A phenylalanine on a loop is the most distinctive residue of this site on a phosphoglycerate mutase family protein from Veillonellaceae. A second phenylalanine, several glutamates and a helix bearing leucines lie nearby. The binder was a 63-residue miniprotein with three helices. None of the binders was made or assayed, so all structures and outcomes are computed predictions.

Target sequence: MKTIWFVRHGESVADRGEATENPQFIFLSSAGITQAGTFAERFPWQPELILTSPYLPAEQTALKMIARFPEAATGIWECVREFVCLSPGRFVSTTSAERQPALAAYWQREDPDFVDGPGAESYRQLAARTEHMWELLSRRRERHILIFSHSRFISNVLLQYYHPGLAAETYMRLFPREKVIPPCTVQEVQVFQ

Starting binder: MSKGEGPLGLMRFIIEKYIDKLSPEESFKIAAEELKQFGPSKRDLDLAEELFKEQWEEAKAAR

Computed backbone of the complex, before any changes:
Amino acid sequence: MKTIWFVRHGESVADRGEATENPQFIFLSSAGITQAGTFAERFPWQPELILTSPYLPAEQTALKMIARFPEAATGIWECVREFVCLSPGRFVSTTSAERQPALAAYWQREDPDFVDGPGAESYRQLAARTEHMWELLSRRRERHILIFSHSRFISNVLLQYYHPGLAAETYMRLFPREKVIPPCTVQEVQVFQ
Amino acid sequence: MSKGEGPLGLMRFIIEKYIDKLSPEESFKIAAEELKQFGPSKRDLDLAEELFKEQWEEAKAAR
Repeated sequence: MKTIWFVRHGESVADRGEATENPQFIFLSSAGITQAGTFAERFPWQPELILTSPYLPAEQTALKMIARFPEAATGIWECVREFVCLSPGRFVSTTSAERQPALAAYWQREDPDFVDGPGAESYRQLAARTEHMWELLSRRRERHILIFSHSRFISNVLLQYYHPGLAAETYMRLFPREKVIPPCTVQEVQVFQ
Repeated sequence: MSKGEGPLGLMRFIIEKYIDKLSPEESFKIAAEELKQFGPSKRDLDLAEELFKEQWEEAKAAR
């Protein structure tokens, strides 16, 4: 049995309402850096493997945890990156609030194969890389795994964990489109070998 | 560079490689060229330079 902790990254400048451009380069706020440090100091378990998304806010959040547990294996996994469902080029220098109408239209389409444009992915692609994550995890020997990731990705992980074996269309309809996982929030799952 | 390397990991790799050989400014020019693979805007690179210099100072102090 494996215990896996999914951690949503610390507060980012986007969470504070700043306009952003490239999701890979969204920085933690100063409060987010403090949150990440406090989280690393207070984490009560010893991870054997620490994984992070290649996106900057997750990498920044993981820094102090990696430093705290130097014997833990580390890795960067593309499959746990955030879900980018709106093309970044269409929304340069916009806030999250400004993108809400487009985001609502995206989810209302209920089309798991729709791709908004360059740099975006379909819901089916998100579902597939979430399934790939489970496969990679099943191959790991570590029993205590810590994964720094993002709100939409973690929400999809939990959807597949609690409701296995559904079609992508059904997962998309069930997706908690209004939920934002708070900074440094931990979601624990148990995976049987 | 290995597949799956993120912007921060790349910058830290460049720092480790050049910290005893180049200035932080010279080293960031190398890092910025490598960061192009992630499609950063000019503003993204300006912010990345600030982060790079902070990470540089932390690495230098730890030596």

In the starting model, binder Pro7, Phe38, Pro40 and Asp44 gathered around target Phe25, while binder Leu47 and Leu51 rested on target Phe27. The backbone of the binder's first helix hydrogen-bonded to target Glu59. Each design was compared with its parent, the best design up to that point. All mutations were in the binder.

## Design 1

With Gly6 to Glu, Phe38 to Tyr, Ala48 to Lys and Leu51 to Tyr, predicted binding weakened sharply. No reliable pose emerged. Phe38 and Leu51 had lain against the target's two phenylalanines, so disturbed packing is plausible, but no single mutation could be blamed.

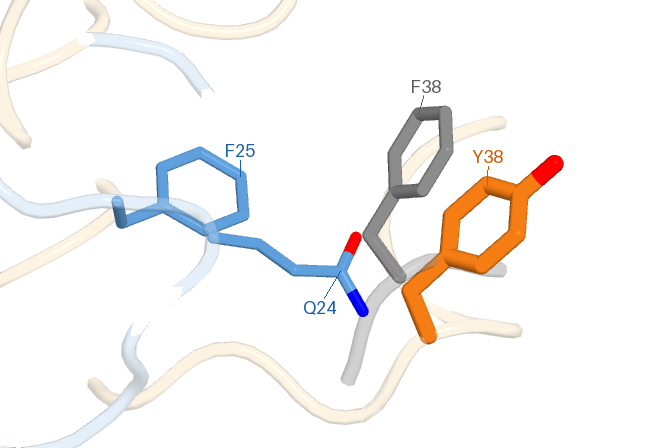
Phe38 to Tyr, laid onto the parent's pose near target Gln24 and Phe25, with the old side chain gray, the new orange and target residues blue. Dashes in these pictures mark polar contacts in a single prediction; a bond that most other predictions lack is treated as absent in the text.

## Design 2

For Gly4 to Asp, Glu5 to Ile, Leu8 to Phe and Phe38 to Tyr, the predicted direction was downward. Ile5 gained packing on target Ile76, but Asp4 brought negative charge near target Glu78. Phe8 lost the backbone hydrogen bond to target Glu59, and Tyr38 no longer packed on target Gln24.

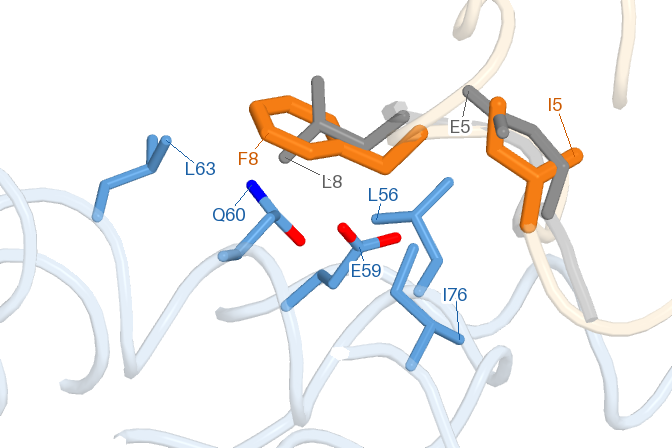
Leu8 to Phe and Glu5 to Ile, with target Leu56, Glu59, Gln60, Leu63 and Ile76.

## Design 3

After Arg43 to His, Ala48 to Trp and Leu51 to Ile, affinity was expected to fall steeply. The binder could not be placed with confidence. Ala48 had only grazed target Phe25 and Phe27, and tryptophan may have been too large there.

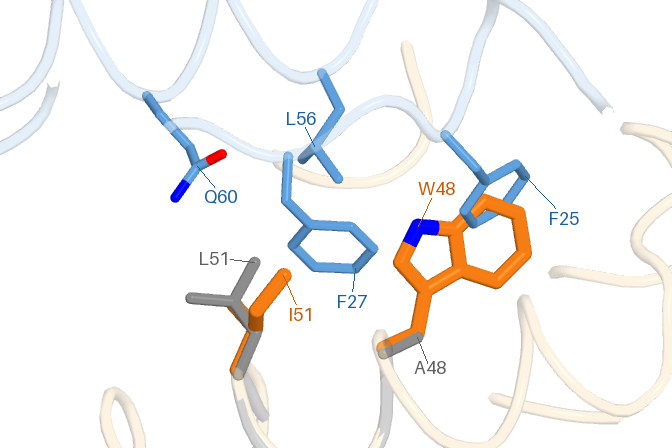
Leu51 to Ile and Ala48 to Trp, laid onto the parent's pose near target Phe25, Phe27, Leu56 and Gln60.

## Design 4

Arg12 to Lys, in the first helix, was predicted to leave binding about unchanged. Lysine only brushed target Leu63, where arginine had packed, but binder Gln55 moved against that leucine and perhaps compensated. The parent was retained.

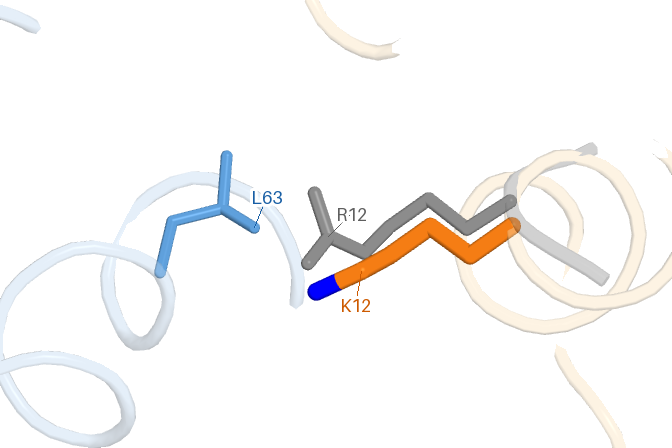
Arg12 to Lys beside target Leu63.

## Design 5

The binder carrying Gly6 to Lys was strongly disfavored in the predictions. This loop glycine had lightly touched target Pro54, Glu59 and Ile76, and replacing it left no trustworthy pose. The loop may need glycine's small size or its backbone freedom.

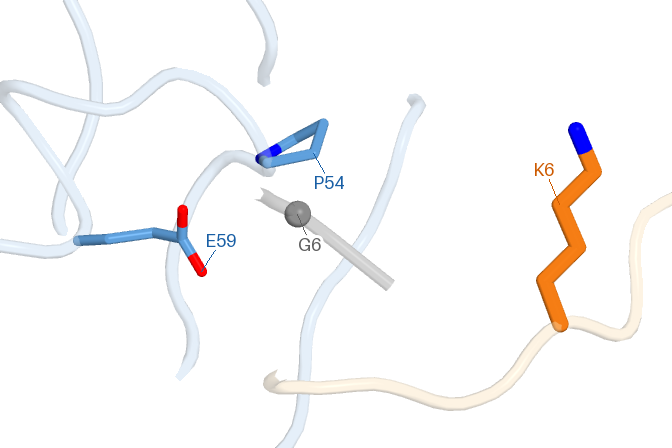
Gly6 to Lys, laid onto the parent's pose near target Pro54 and Glu59.

## Design 6

The models suggested that Arg12 to Tyr weakened binding. Both side chains packed on target Leu63, so the contacts did not explain the loss.

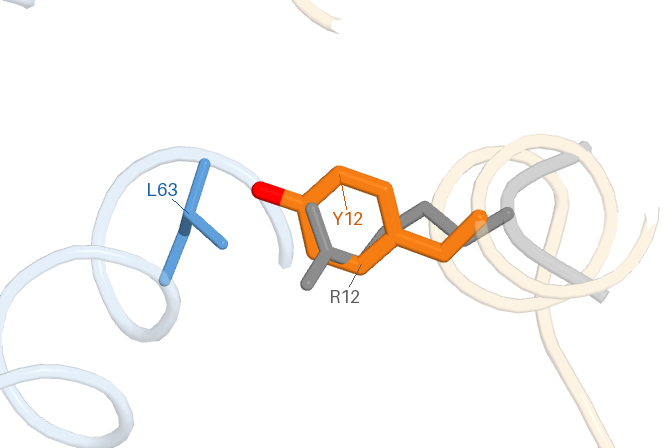
Arg12 to Tyr beside target Leu63.

## Design 7

With Leu8 to Lys, predicted binding dropped greatly, and the pose became uncertain. Leucine had packed on target Glu59, Gln60 and Leu63 from the start of the first helix. A charged side chain was probably costly to bury there, despite the neighboring glutamate.

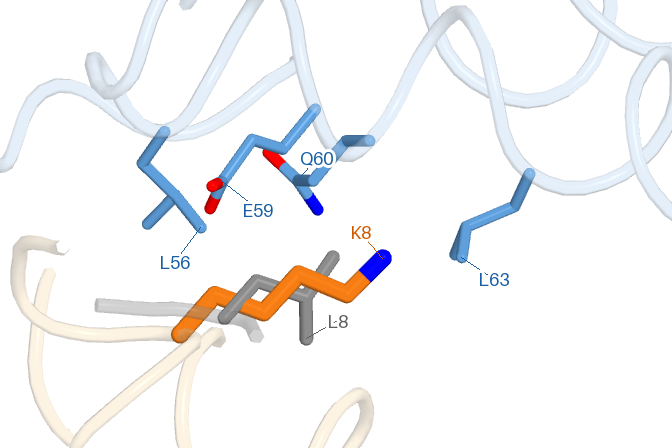
Leu8 to Lys, with target Leu56, Glu59, Gln60 and Leu63.

## Design 8

Gly6 to Arg, Leu35 to Phe, Asp44 to Asn and Ala48 to Asp sent predicted binding downward. The binder adopted a different pose, in which Asn44 and Asp48 had no lasting target contact and Phe35 grazed target Leu63 instead of Phe25. Removing the like charge near target Glu21 did not rescue the combination.

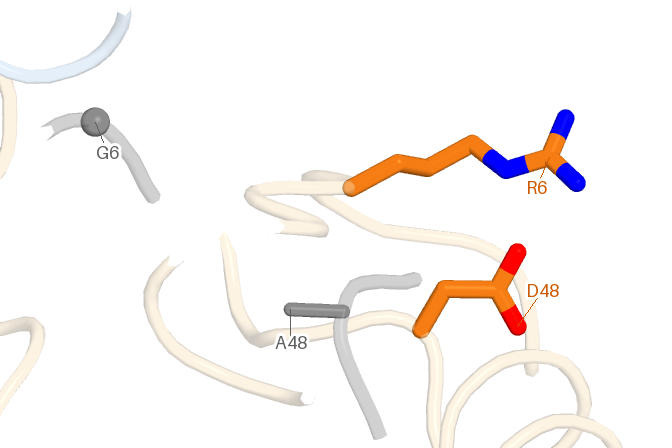
Gly6 to Arg and Ala48 to Asp, with the old binder laid onto the new pose and no target residue close enough to draw.

## Design 9

Following Glu5 to Gln, Pro7 to Ile, Phe38 to Gln and Pro40 to Ile, affinity was expected to decrease. Ile7 reached more of the target, including Gln24 and Leu56. Gln38 hydrogen-bonded to target Gln24 but gave up the packing on Phe25. Binder Leu8, Arg12 and Asp44 also lost packing, and the losses apparently outweighed the gains.

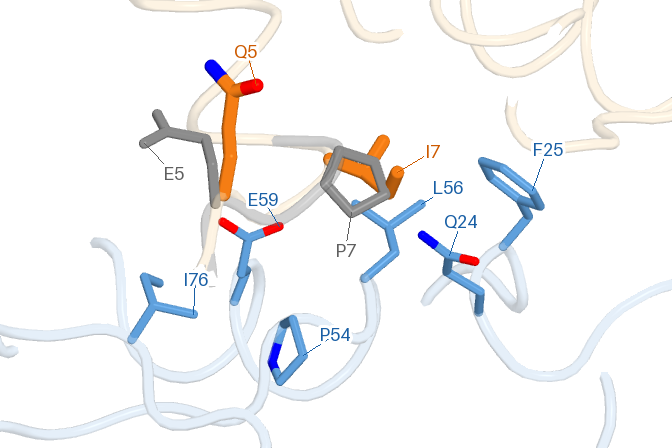
Pro7 to Ile and Glu5 to Gln, with target Gln24, Phe25, Pro54, Leu56, Glu59 and Ile76.

## Design 10

Pro40 to Val was predicted to weaken binding severely. Proline had rested on target Phe25 from the loop between the second and third helices, and valine yielded no dependable pose. Since both are nonpolar, the shape and rigidity of proline's ring were probably what mattered.

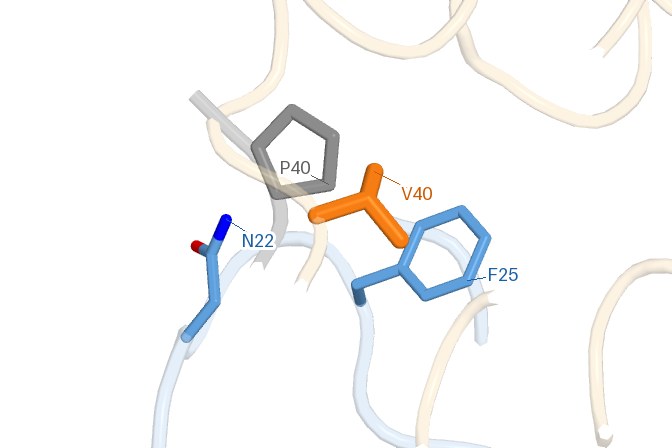
Pro40 to Val near target Asn22 and Phe25.

## Design 11

The binder with Glu5 to Ile, Phe38 to Leu, Leu47 to Ile and Leu51 to Tyr fell below the parent in predicted binding. Its placement was unresolved. The mutations reshaped the surfaces facing target Phe25 and Phe27 together, leaving their separate effects unknown.

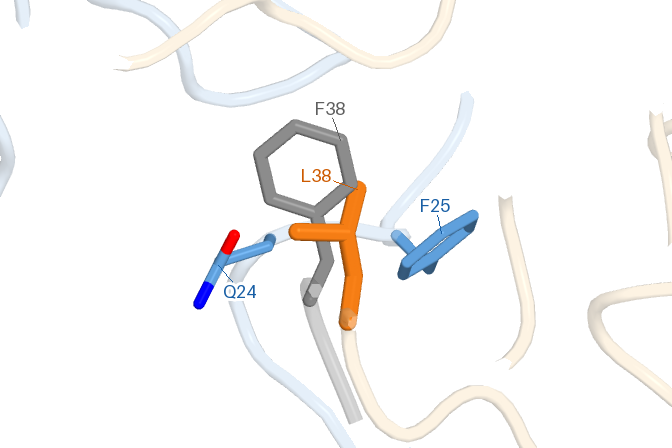
Phe38 to Leu near target Gln24 and Phe25.

## Design 12

Gly9 to His, Asp44 to Glu and Leu47 to Lys appeared in the models to strengthen binding. His9 kept the backbone hydrogen bond to target Glu59 and added packing on Ile76. The longer Glu44 reached the backbone of target Asn22, though it remained near Glu21. Lys47 still packed on target Phe27 and formed a salt bridge with Glu18, suiting both its hydrocarbon stem and its charged tip. All three mutations passed into the new parent, their individual shares unknown.

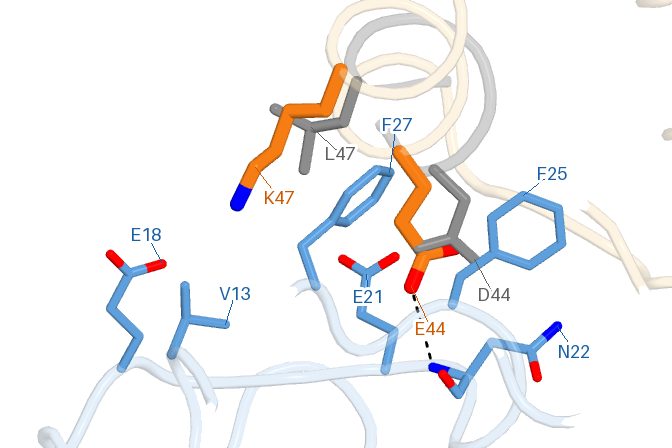
Asp44 to Glu and Leu47 to Lys, with target Val13, Glu18, Glu21, Asn22, Phe25 and Phe27.

## Design 13

With Ser2 to Lys, Leu8 to Phe, Lys47 to Leu and Gln55 to Glu, predicted binding deteriorated markedly. Leu47 kept the packing on target Phe27 but forfeited the salt bridge with Glu18. Phe8 retained leucine's partners, so the contacts may not account for so large a decline.

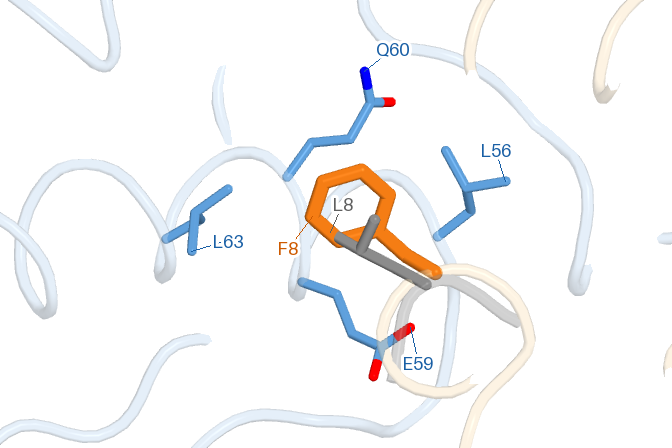
Leu8 to Phe, with target Leu56, Glu59, Gln60 and Leu63.

## Design 14

For Gly6 to Ser, His9 to Gly and Lys47 to Leu, the computed trend was downward. Ser6 hydrogen-bonded to target Glu59, but the backbones of binder residues 8 and 9 no longer did, and the packing of His9 on target Ile76 vanished. Binder Arg43 took over the salt bridge with target Glu18, evidently without making up the difference.

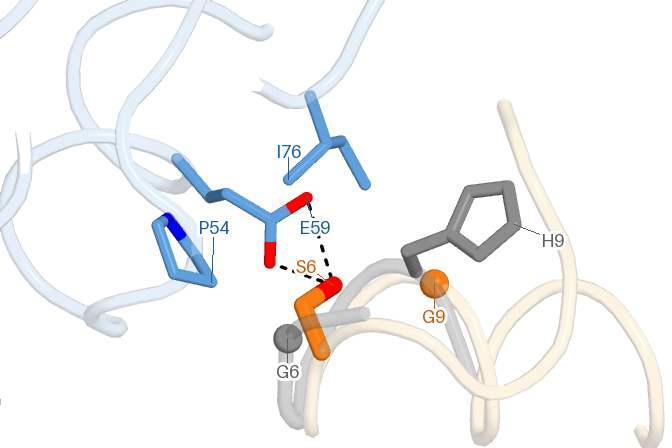
Gly6 to Ser and His9 to Gly, with target Pro54, Glu59 and Ile76.

## Design 15

After Pro7 to Asn, Phe38 to Trp and Lys47 to Asp, a large loss of affinity was expected. No convincing pose was found. The mutations altered the nonpolar cover of target Phe25 and put an acid where lysine had paired with target Glu18; either could have hurt.

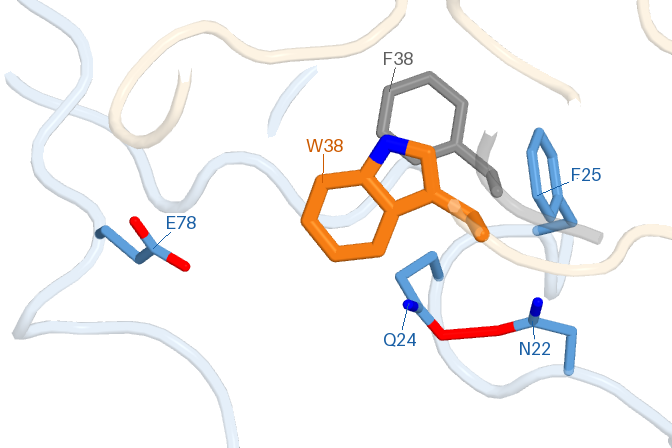
Phe38 to Trp, with target Asn22, Gln24, Phe25 and Glu78.

## Design 16

Ser2 to Lys, Gly6 to Ser, Gln37 to Glu and Pro40 to Leu were predicted to weaken binding substantially. Ser6 again bonded to target Glu59 while the backbones of Leu8 and His9 let go, suggesting competition for that glutamate. Binder Leu40, Met11 and Ala48 packed on target Phe25, but binder Phe38 lost its hold there.

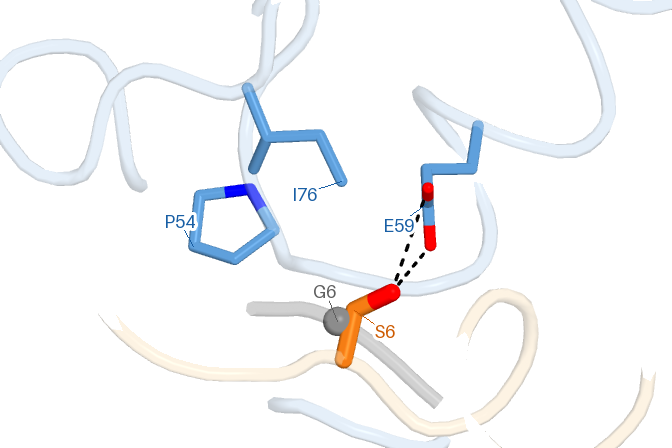
Gly6 to Ser, with target Pro54, Glu59 and Ile76.

## Design 17

The binder carrying Arg12 to Leu was favored over the parent in predicted binding, and replaced it. Leucine touched target Leu63 only lightly, so added contact was not the explanation. A compact, uncharged helix former may suit this spot better than arginine, lysine or tyrosine.

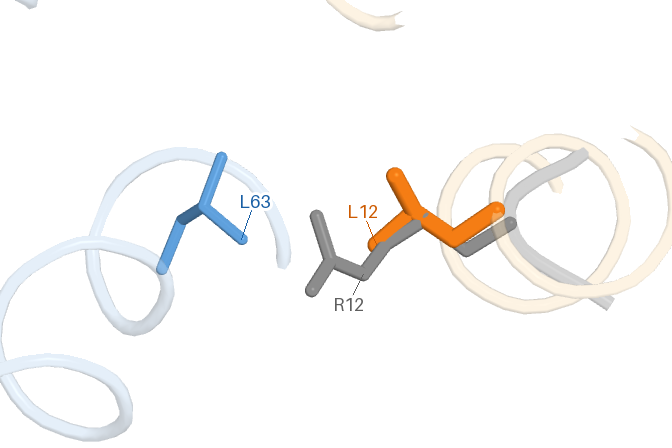
Arg12 to Leu beside target Leu63.

## Design 18

The models suggested that Phe13 to Ser, Glu16 to Asp, Tyr18 to Glu and Gln55 to Glu strengthened binding, and all were kept. Only position 55 touched the target, grazing Leu63 before and after. Binder Pro7 now packed on target Leu56 and binder Leu12 on Leu63, so the benefit was probably indirect.

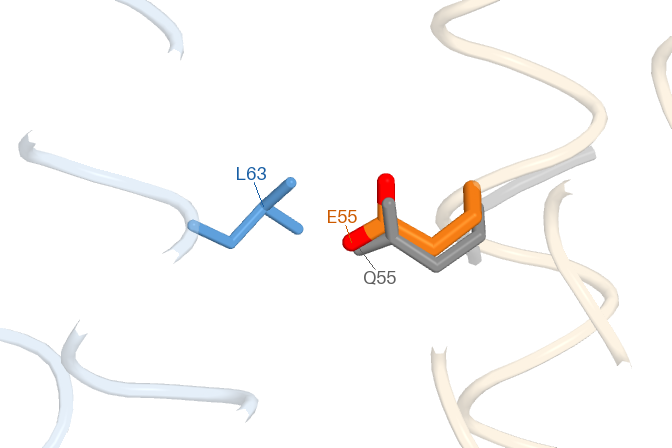
Gln55 to Glu beside target Leu63.

## What the target wants

Design 18 was the best overall, with a confidently modelled interface and far stronger predicted binding than the starting binder.

Final binder: MSKGEGPLHLMLSIIDKEIDKLSPEESFKIAAEELKQFGPSKRELDKAEELFKEEWEEAKAAR

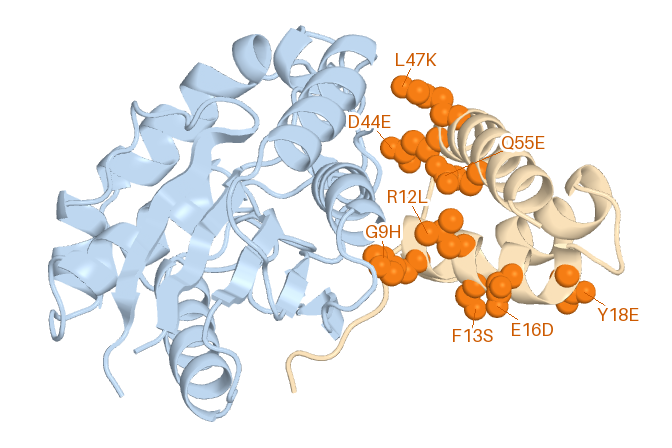
The final complex, with the target pale blue, the binder pale orange and side chains that differ from the start as orange spheres.

The predictions favored nonpolar cover for target Phe25, supplied by binder Pro7, Leu35, Phe38 and Pro40, with Glu44 bonding to the nearby backbone of target Asn22. They favored binder Leu8 and Leu12 against target Leu63, and the backbones of Leu8 and His9 bonded to target Glu59, with the histidine also packing on target Ile76. Target Phe27 was met by binder Leu51 and Lys47, although the lysine's salt bridge was absent from the final model.

The clearest things to avoid, each tried alone, were lysine at binder position 6 or 8, valine at 40 and tyrosine at 12. Every design that replaced Gly6, Leu8, Phe38, Pro40 or Leu51 was predicted to bind less well, though for Phe38 and Leu51 the evidence came only from combined mutations.